# A helical binder on the surface of CG14806

The binder covers a long stretch of the mitochondrial APOPT family protein CG14806, from Brachycera flies. This surface combines aromatic and aliphatic side chains on the target's helices with loops that carry several arginines. The starting design, a 75-residue minibinder, lays its first helix along the site, with some support from its second. Every structure and binding effect described here is computed, and none is measured.

Target sequence: MLLIRNGTFRSRNMLRLYSHKEMQKTQSYNEKPNPELIKQDYIGPPDKDSNLRPYVRCIPDNETALAKMLRNKRVEVEAWNQDFWAKHNKRFYDEKEDFIKIHHQAGSTDISADEMSVFYKHFLDKNRKIHALYNLSWYIKNFELLILAFRVALQKLLKRRKL

Starting binder: NKEIKEILEELIKQLEETLDQQEDQFDIQKEYFEYAKKGNKDDKKEEEFFGFLPYNMKLITKEILEILVRIARKL

A model of the two together, with the target as the first chain:
């Protein structure tokens, strides 16, 4: 991969590296680790069906009920997101194949980029409402996660003050 | 203000995960967009397309993350 040294590229990566430098960071894996043995969360390669990178969440010792709620909500949102995109991608490719078959039946052996763009535009227009509802659900779910993360962080702080 | 910084860092972690997942979603939709763009070079349609898809959502998440990181660094 080309290494880019300009300040713009490094600045964007530094924002994503904040957690790596300041806190325990999610580690990458190539083979799914055993959830019972890991000490930190892991992220895997893109899923074949959804193209989303799956997480493997560790279960900490002495996890509070609130921390468990956050972990369960993360798993729930991740599963919902995976299911949506796996199904949506399958529909996309099935419809694309049908579009290509229609062109072959009309005697065309190849489909130009201009012809394919008609399919893509039509697909996006047809699915406009589904995309809007997905986006709304995504924002709501991630807002809920952010609130839970705040509550867990506050709980950890309050427990430490008693010690 | 070490305590406030610790809370901000957990929120930053959550937003970074949200952004990473949004980037995965955007990469899927970018493929759809690039094919539509090859057949139509109308920049107005491109702007309408991005306004509907989660590209703007990714920008909003990134802006909030940048603000929280900036505050955390000062603490």
């Amino acid at each position: 991969m080309l290494l880019i040294r300009n300040g713009t590229f490094r600045s964007r990566n530094m924002l994503r590296l904040y957690s790596h430098k300041e806190m325990q960071k999610t580690q990458s894996y190539n083979e799914k680790p055993n959830p019972e043995l890991i000490k930190q969360d892991y992220i895997g390669p893109p899923d074949k069906d959804s193209n989303l990178r799956p997480y493997v969440r560790c279960i900490p010792d002495n996890e509070t009920a609130l921390a468990k709620m956050l972990r369960n909500k993360r798993v729930e949102v991740e599963a919902w997101n995976q299911d949506f995109w796996a199904k949506h991608n399958k529909r996309f490719y099935d419809e694309k194949e049908d579009f290509i078959k229609i062109h072959h039946q009309a005697g065309s052996t190849d489909i130009s980029a201009d012809e394919m763009s008609v399919f893509y535009k039509h697909f996006l227009d047809k699915n406009r409402k589904i995309h809007a509802l997905y986006n709304l659900s995504w924002y709501i779910k991630n807002f809920e996660l952010l609130i839970l993360a705040f509550r867990v962080a506050l709980q950890k702080l309050l427990k430490r003050r008693k010690l | 203000n070490k305590e406030i910084k610790e809370i901000l860092e957990e929120l930053i972690k959550q937003l970074e995960e949200t952004l990473d997942q949004q980037e995965d979603q955007f990469d899927i939709q970018k493929e759809y967009f690039e094919y539509a763009k090859k057949g139509n070079k109308d920049d107005k349609k491109e702007e309408e397309f991005f306004g509907f898809l989660p590209y703007n959502m990714k920008l909003i998440t990134k802006e909030i993350l940048e603000i929280l990181v900036r505050i955390a660094r000062k603490l």

Each round applies several mutations to the working design, the best so far, and is judged against it. Mutated positions always belong to the binder, and the residues they touch belong to the target.

## Charged edges and the aromatic patch

Round 1 combines E3D, D24N and A72P, for a large predicted loss. Position 3 gives up its salt bridge to Arg161, and the neutral Asn24 only leans against Arg53, where aspartate makes a salt bridge and a hydrogen bond to the backbone. Pro72 leaves Tyr18 and may also distort the second helix, since proline lacks a backbone NH. The binder moves on the target, and the causes cannot be separated.

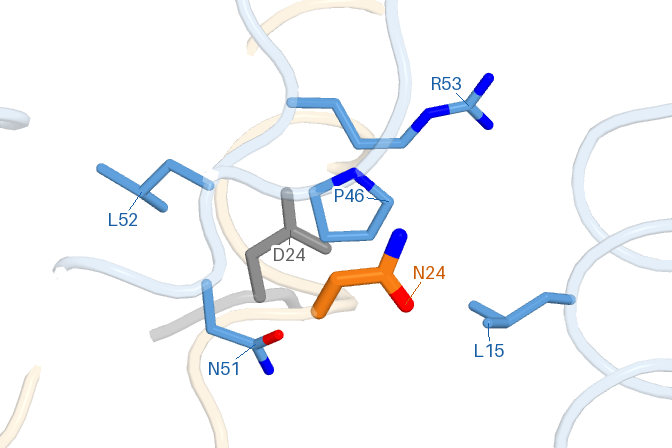
D24N beside target Asn51, Leu52 and Arg53, with the old side chain gray, the new one orange and target residues blue. Here and below, any dashes link polar atoms that lie close in one sampled model; the text goes by what most predictions agree on, which may be fewer bonds.

In round 2, E9Y and N56L leave predicted binding about the same. Tyr9 keeps contact with Met23 and no longer sets a negative charge near Glu22, but it forfeits the hydrogen bond to Tyr18, so the effects may cancel. Position 56 has no lasting partner in either form.

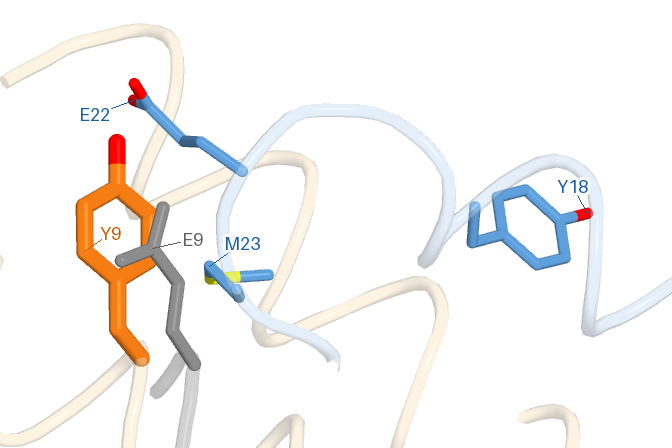
E9Y with target Tyr18, Glu22 and Met23.

Round 3, with I28V and Y32L, also leaves the modelled interaction essentially unchanged. Val28 retains Asn51 but falls short of Leu52 and Trp85. Leu32 loses His88 and the hydrogen bond to Asn89, yet stays against Phe92 and Phe123 and adds Leu124. Nonpolar contact appears to be what this aromatic patch mainly needs.

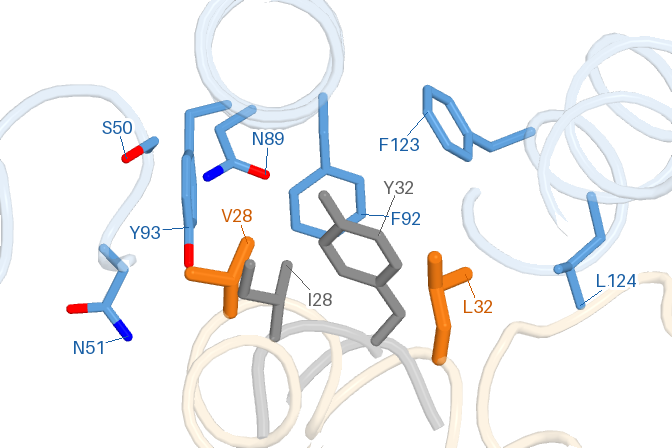
I28V and Y32L with target Asn51, Asn89, Phe92, Phe123 and Leu124.

E3L, L15F and E16G make no appreciable predicted difference in round 4. Leu3 still touches Leu157 without the Arg161 salt bridge, which suggests that this bridge is dispensable. Phe15 takes over the contact with Leu146, Gly16 drops the hydrogen bond to Ser19, and the binder settles in a different position.

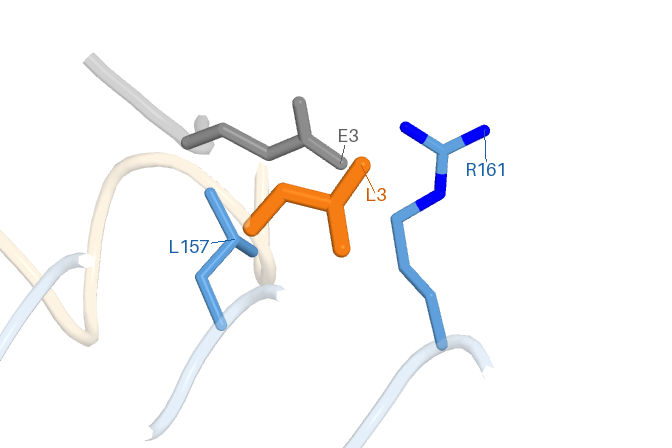
E3L with target Leu157 and Arg161.

## The loops and the neighbouring helices

Round 5 introduces E16P, P54F and E66Q, which are predicted to impair binding. Phe54 reaches His131 and Tyr134, but Pro16 loses Ser19 and Gln66 loses Leu15. The binder is displaced, and its Thr18 and Gln21 part from the target's Asn142 and Trp138. Because glycine is tolerated at position 16, strain from a mid-helix proline is a likelier cause than the missing hydrogen bond.

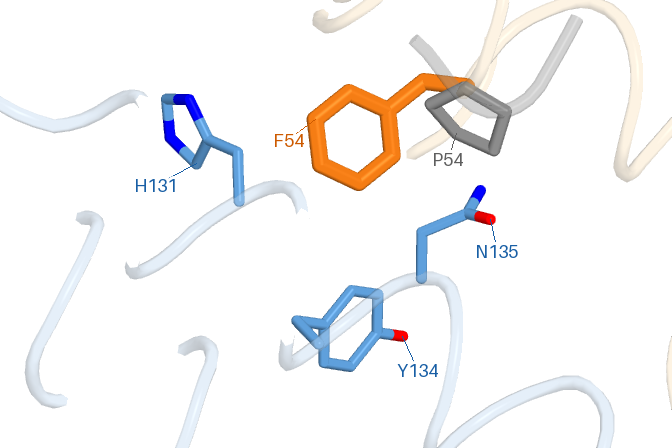
P54F with target His131, Tyr134 and Asn135.

With E23K and F49L, in round 6, predicted binding holds steady. The charge reversal removes a salt bridge to Arg16, while neither residue at position 49 engages the target consistently. That ion pair seems to contribute little, as is common where water competes for the charges.

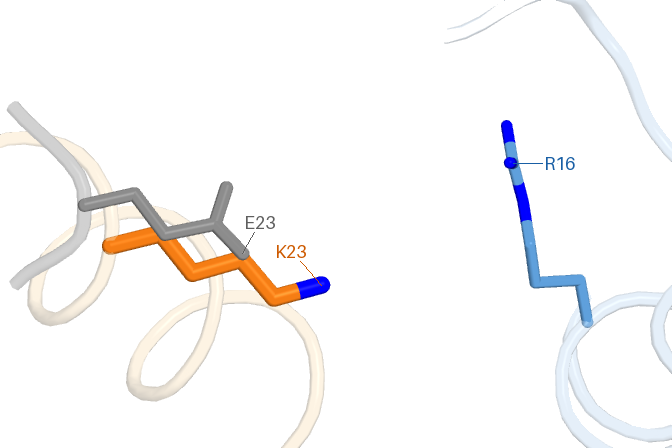
E23K with target Arg16.

Round 7 tries E16L, K38Y and N56I, and the modelled interaction is much as before. Leu16 exchanges the Ser19 hydrogen bond for a glancing contact with Met23, Tyr38 rests against Ala113, and Ile56 finds no partner. Added hydrophobic bulk apparently achieves little with so little to bury it against.

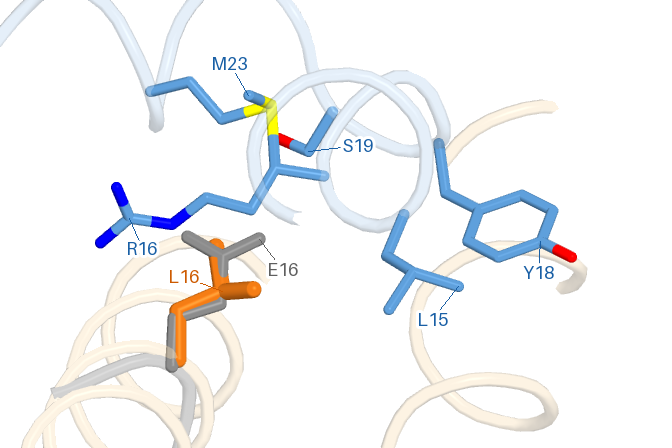
E16L with target Ser19 and Met23.

The design carrying E16D, T18L and A36L in round 8 is less likely to bind, by the model. Asp16 loses Ser19. Leu18 touches Trp138 and Asn142 but cannot reproduce threonine's hydrogen bond to the latter, and Leu36 loses the contact that alanine makes with Tyr120. The binder shifts, perhaps because the larger side chains fit poorly, although aspartate is also a weak helix former.

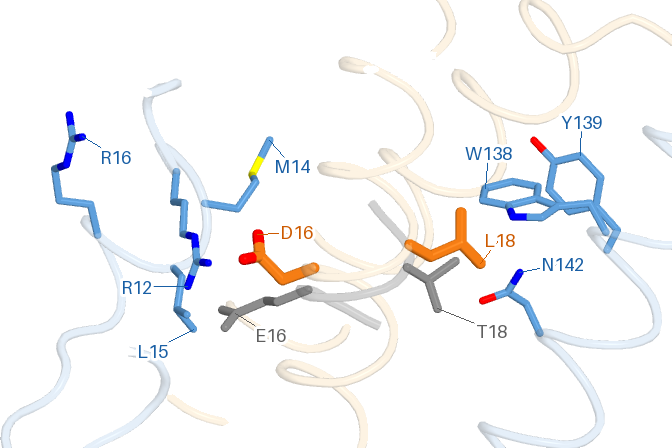
E16D and T18L with target Arg16, Trp138 and Asn142.

In round 9, E3Y, D24S and A72L are predicted to weaken binding. Tyr3 lies against Leu157 and Arg161, and Leu72 loses Tyr18. Ser24 touches Leu52 and forms a backbone hydrogen bond with Asn51, but abandons Arg53. The same positions change in round 1, and since position 3 tolerates leucine, suspicion falls on the loss of Asp24, Ala72 or both.

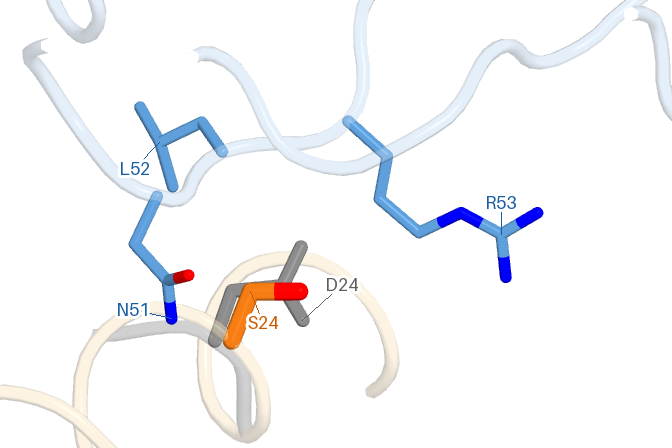
D24S with target Asn51, Leu52 and Arg53.

## The hydrophobic faces of the helices

Round 10 installs Q25Y, M57F and V69W, and the modelled interaction gets weaker. Tyr25 stays among Trp85, Tyr134 and Trp138, moving its hydrogen bond from Tyr134 to Asn135. Phe57 keeps Tyr139 but loses Asn135, and Trp69 trades Leu15 for Ser19. The rigid rings may suit these sites less well than the smaller originals, though the contacts identify no single cause.

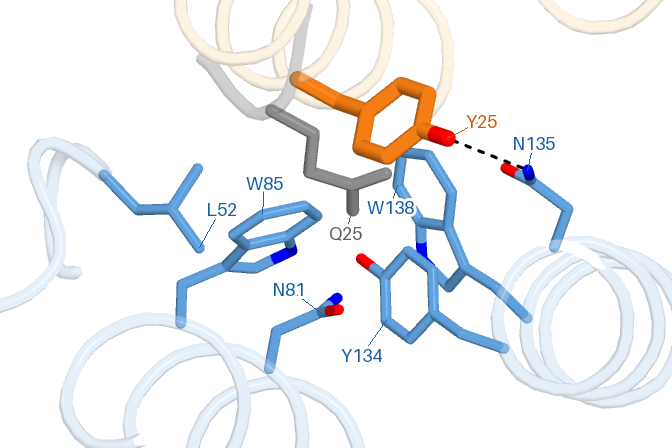
Q25Y with target Trp85, Tyr134, Asn135 and Trp138.

I28T, Y32I and Y35L, in round 11, bring neither a predicted gain nor a loss. Thr28 keeps Trp85 and hydrogen-bonds to the Ser50 backbone, Ile32 touches Phe92 and Leu124, and Leu35 preserves the Tyr120 contact. Once again, aliphatic side chains seem able to replace tyrosine here.

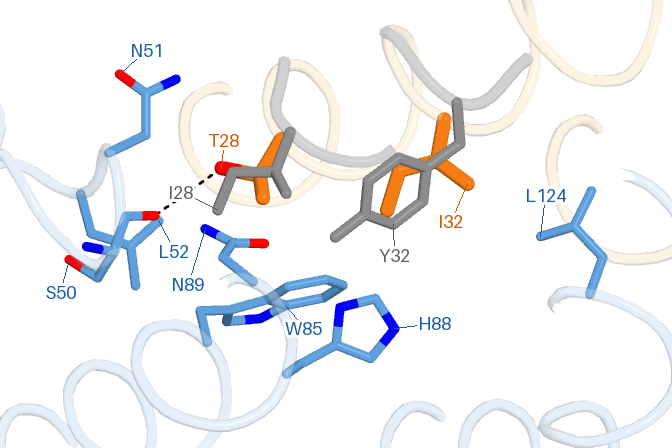
I28T and Y32I with target Ser50, Trp85, His88, Asn89 and Leu124.

Round 12 brings L11F, E66R and A72L, and a predicted loss. Phe11 retains Leu146 and Phe150 but not Ala149, while positions 66 and 72 release Leu15 and Tyr18. Every replacement at these two second-helix positions accompanies weaker predicted binding, although none is tested alone.

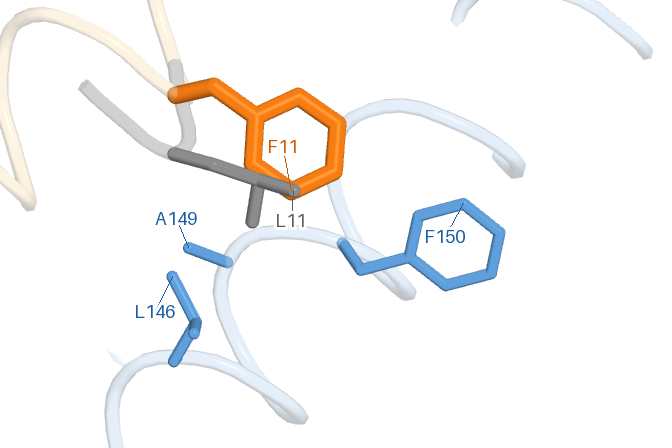
L11F with target Leu146, Ala149 and Phe150.

In round 13, I7M and Y35L are predicted to improve binding. Met7 keeps Phe150 and Ala153 while releasing Leu157, and Leu35 touches Phe92 as well as Tyr120. The binder's Gln22 and Tyr32 also gain hydrogen bonds to Asn142 and His88. Flexible methionine may let the helix seat better, but neither mutation is isolated. Both enter the working design.

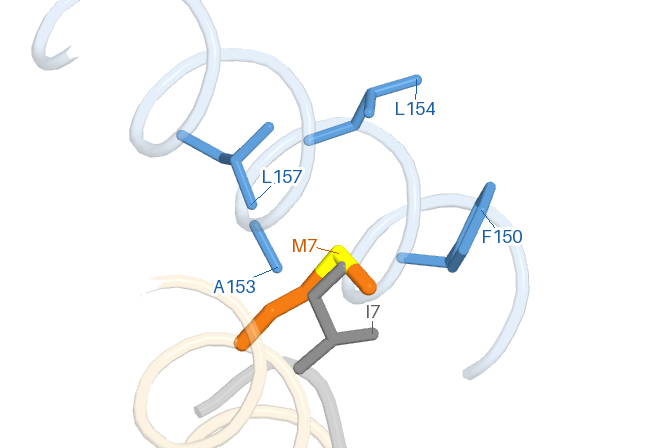
I7M with target Phe150, Ala153 and Leu157.

Round 14 adds I28V, K30M and D43Y, and the modelled interaction gets stronger. Val28 now holds Asn51, Leu52 and Trp85, just as isoleucine does, and Met30 makes no lasting contact. On the second helix, Tyr43 replaces a salt bridge to Lys121 with contact across Lys121, Leu124 and Asp125, including hydrogen bonds to Asp125. This broader footing is a plausible but unproven source of the gain. All three mutations are kept.

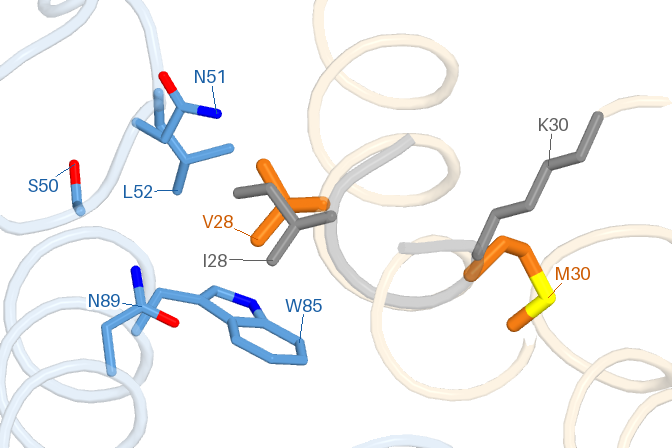
I28V and K30M with target Asn51, Leu52 and Trp85.

## The centre of the interface

E17D and L53G, in round 15, are predicted to impair binding. Asp17 preserves glutamate's contacts with Thr26, Tyr55 and Arg57, and remains near the like-charged Asp41. Gly53 gives up nonpolar contact with Leu136 and Tyr139 for a backbone hydrogen bond to Tyr139, and the binder repositions. Lost packing and reduced helix stability may both contribute.

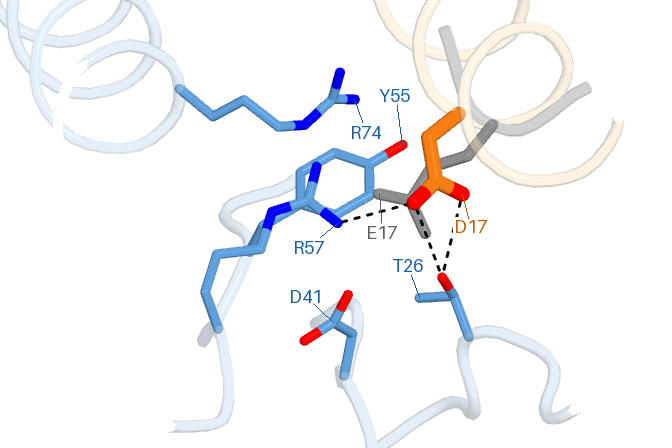
E17D with target Thr26, Asp41, Tyr55 and Arg57.

Round 16 pairs Q25V with Y55K and yields a predicted gain. Val25 surrenders glutamine's hydrogen bonds to Tyr134 and Trp138, but stays against both rings and adds Leu52. The binder's position 55 has no steady partner before or after. Together with round 10, this suggests that the pocket prefers a compact nonpolar residue, though Lys55 could act indirectly. Both mutations join the working design.

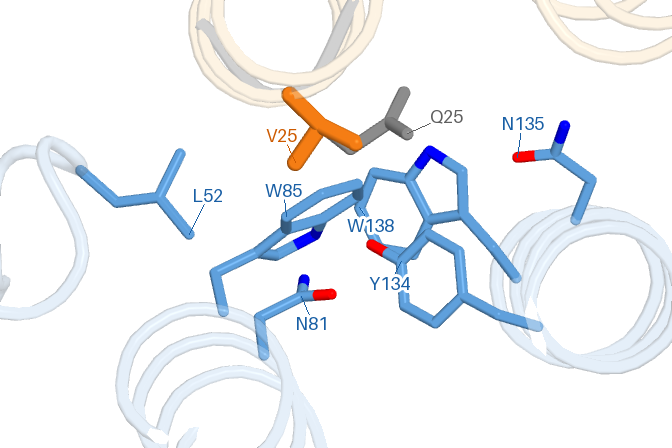
Q25V with target Leu52, Tyr134 and Trp138.

With E17D and P54I, round 17 is less likely to bind, by the model. Ile54 touches Asn135 as proline does, and Asp17 keeps its partners and gains a salt bridge to Arg74, while the binder's Gln14 loses its hydrogen bond to that arginine. The mutated residues' own contacts do not explain the loss. Aspartate's poorer helix propensity would fit both E17D rounds, but remains an inference.

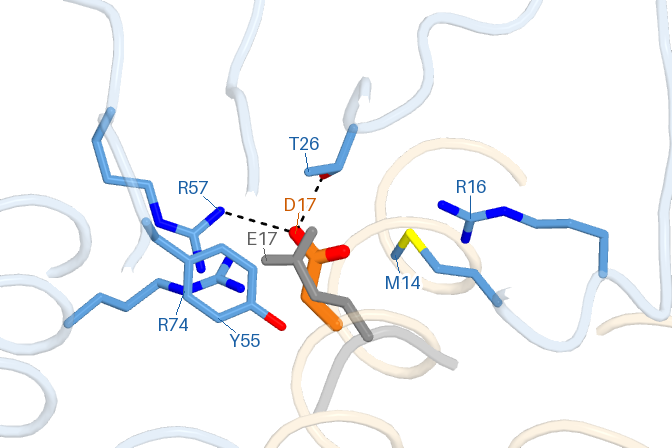
E17D with target Thr26, Tyr55, Arg57 and Arg74.

## The whole interface

The best design is that of round 16, carrying I7M, Q25V, I28V, K30M, Y35L, D43Y and Y55K. It shows a large predicted gain over the start, and its interface is modelled with confidence.

Final binder: NKEIKEMLEELIKQLEETLDQQEDVFDVQMEYFELAKKGNKDYKKEEEFFGFLPKNMKLITKEILEILVRIARKL

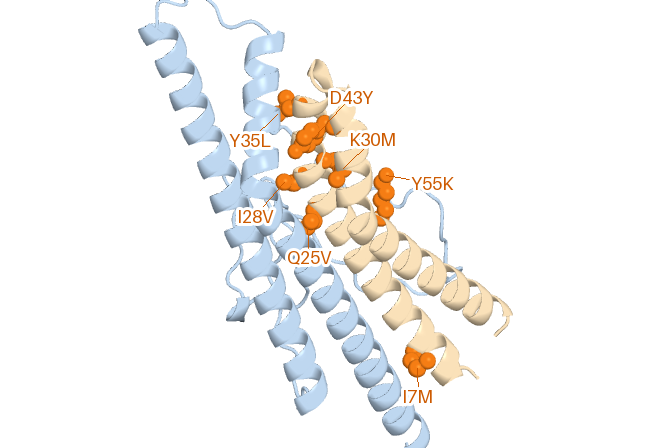
The final complex, with the target pale blue, the binder pale orange and side chains that differ from the start as orange spheres.

The predictions favor a line of moderately sized nonpolar residues along the binder's first helix. Met7 and Leu11 cover the target's Ala149, Phe150, Ala153 and Leu157, while Val25 and Val28 sit against its Leu52, Trp85, Tyr134 and Trp138. Positions 32 and 35 accept tyrosine or aliphatic residues near the target's Phe92 and Tyr120. On the binder's second helix, the favored design places Tyr43 beside the target's Asp125 and Leu53 against its Leu136 and Tyr139.

Among polar contacts, the predictions favor keeping the binder's Glu17 near the target's Arg57, Asp24 near Arg53, and Thr18, which initially hydrogen-bonds to Asn142. The salt bridges from binder positions 3 and 23 appear expendable. Changes to avoid include new prolines within helices, glycine at 53, aspartate at 17, bulkier residues at 11, 25 and 36, and replacements at 66 and 72, with the caution that each is judged only alongside other mutations.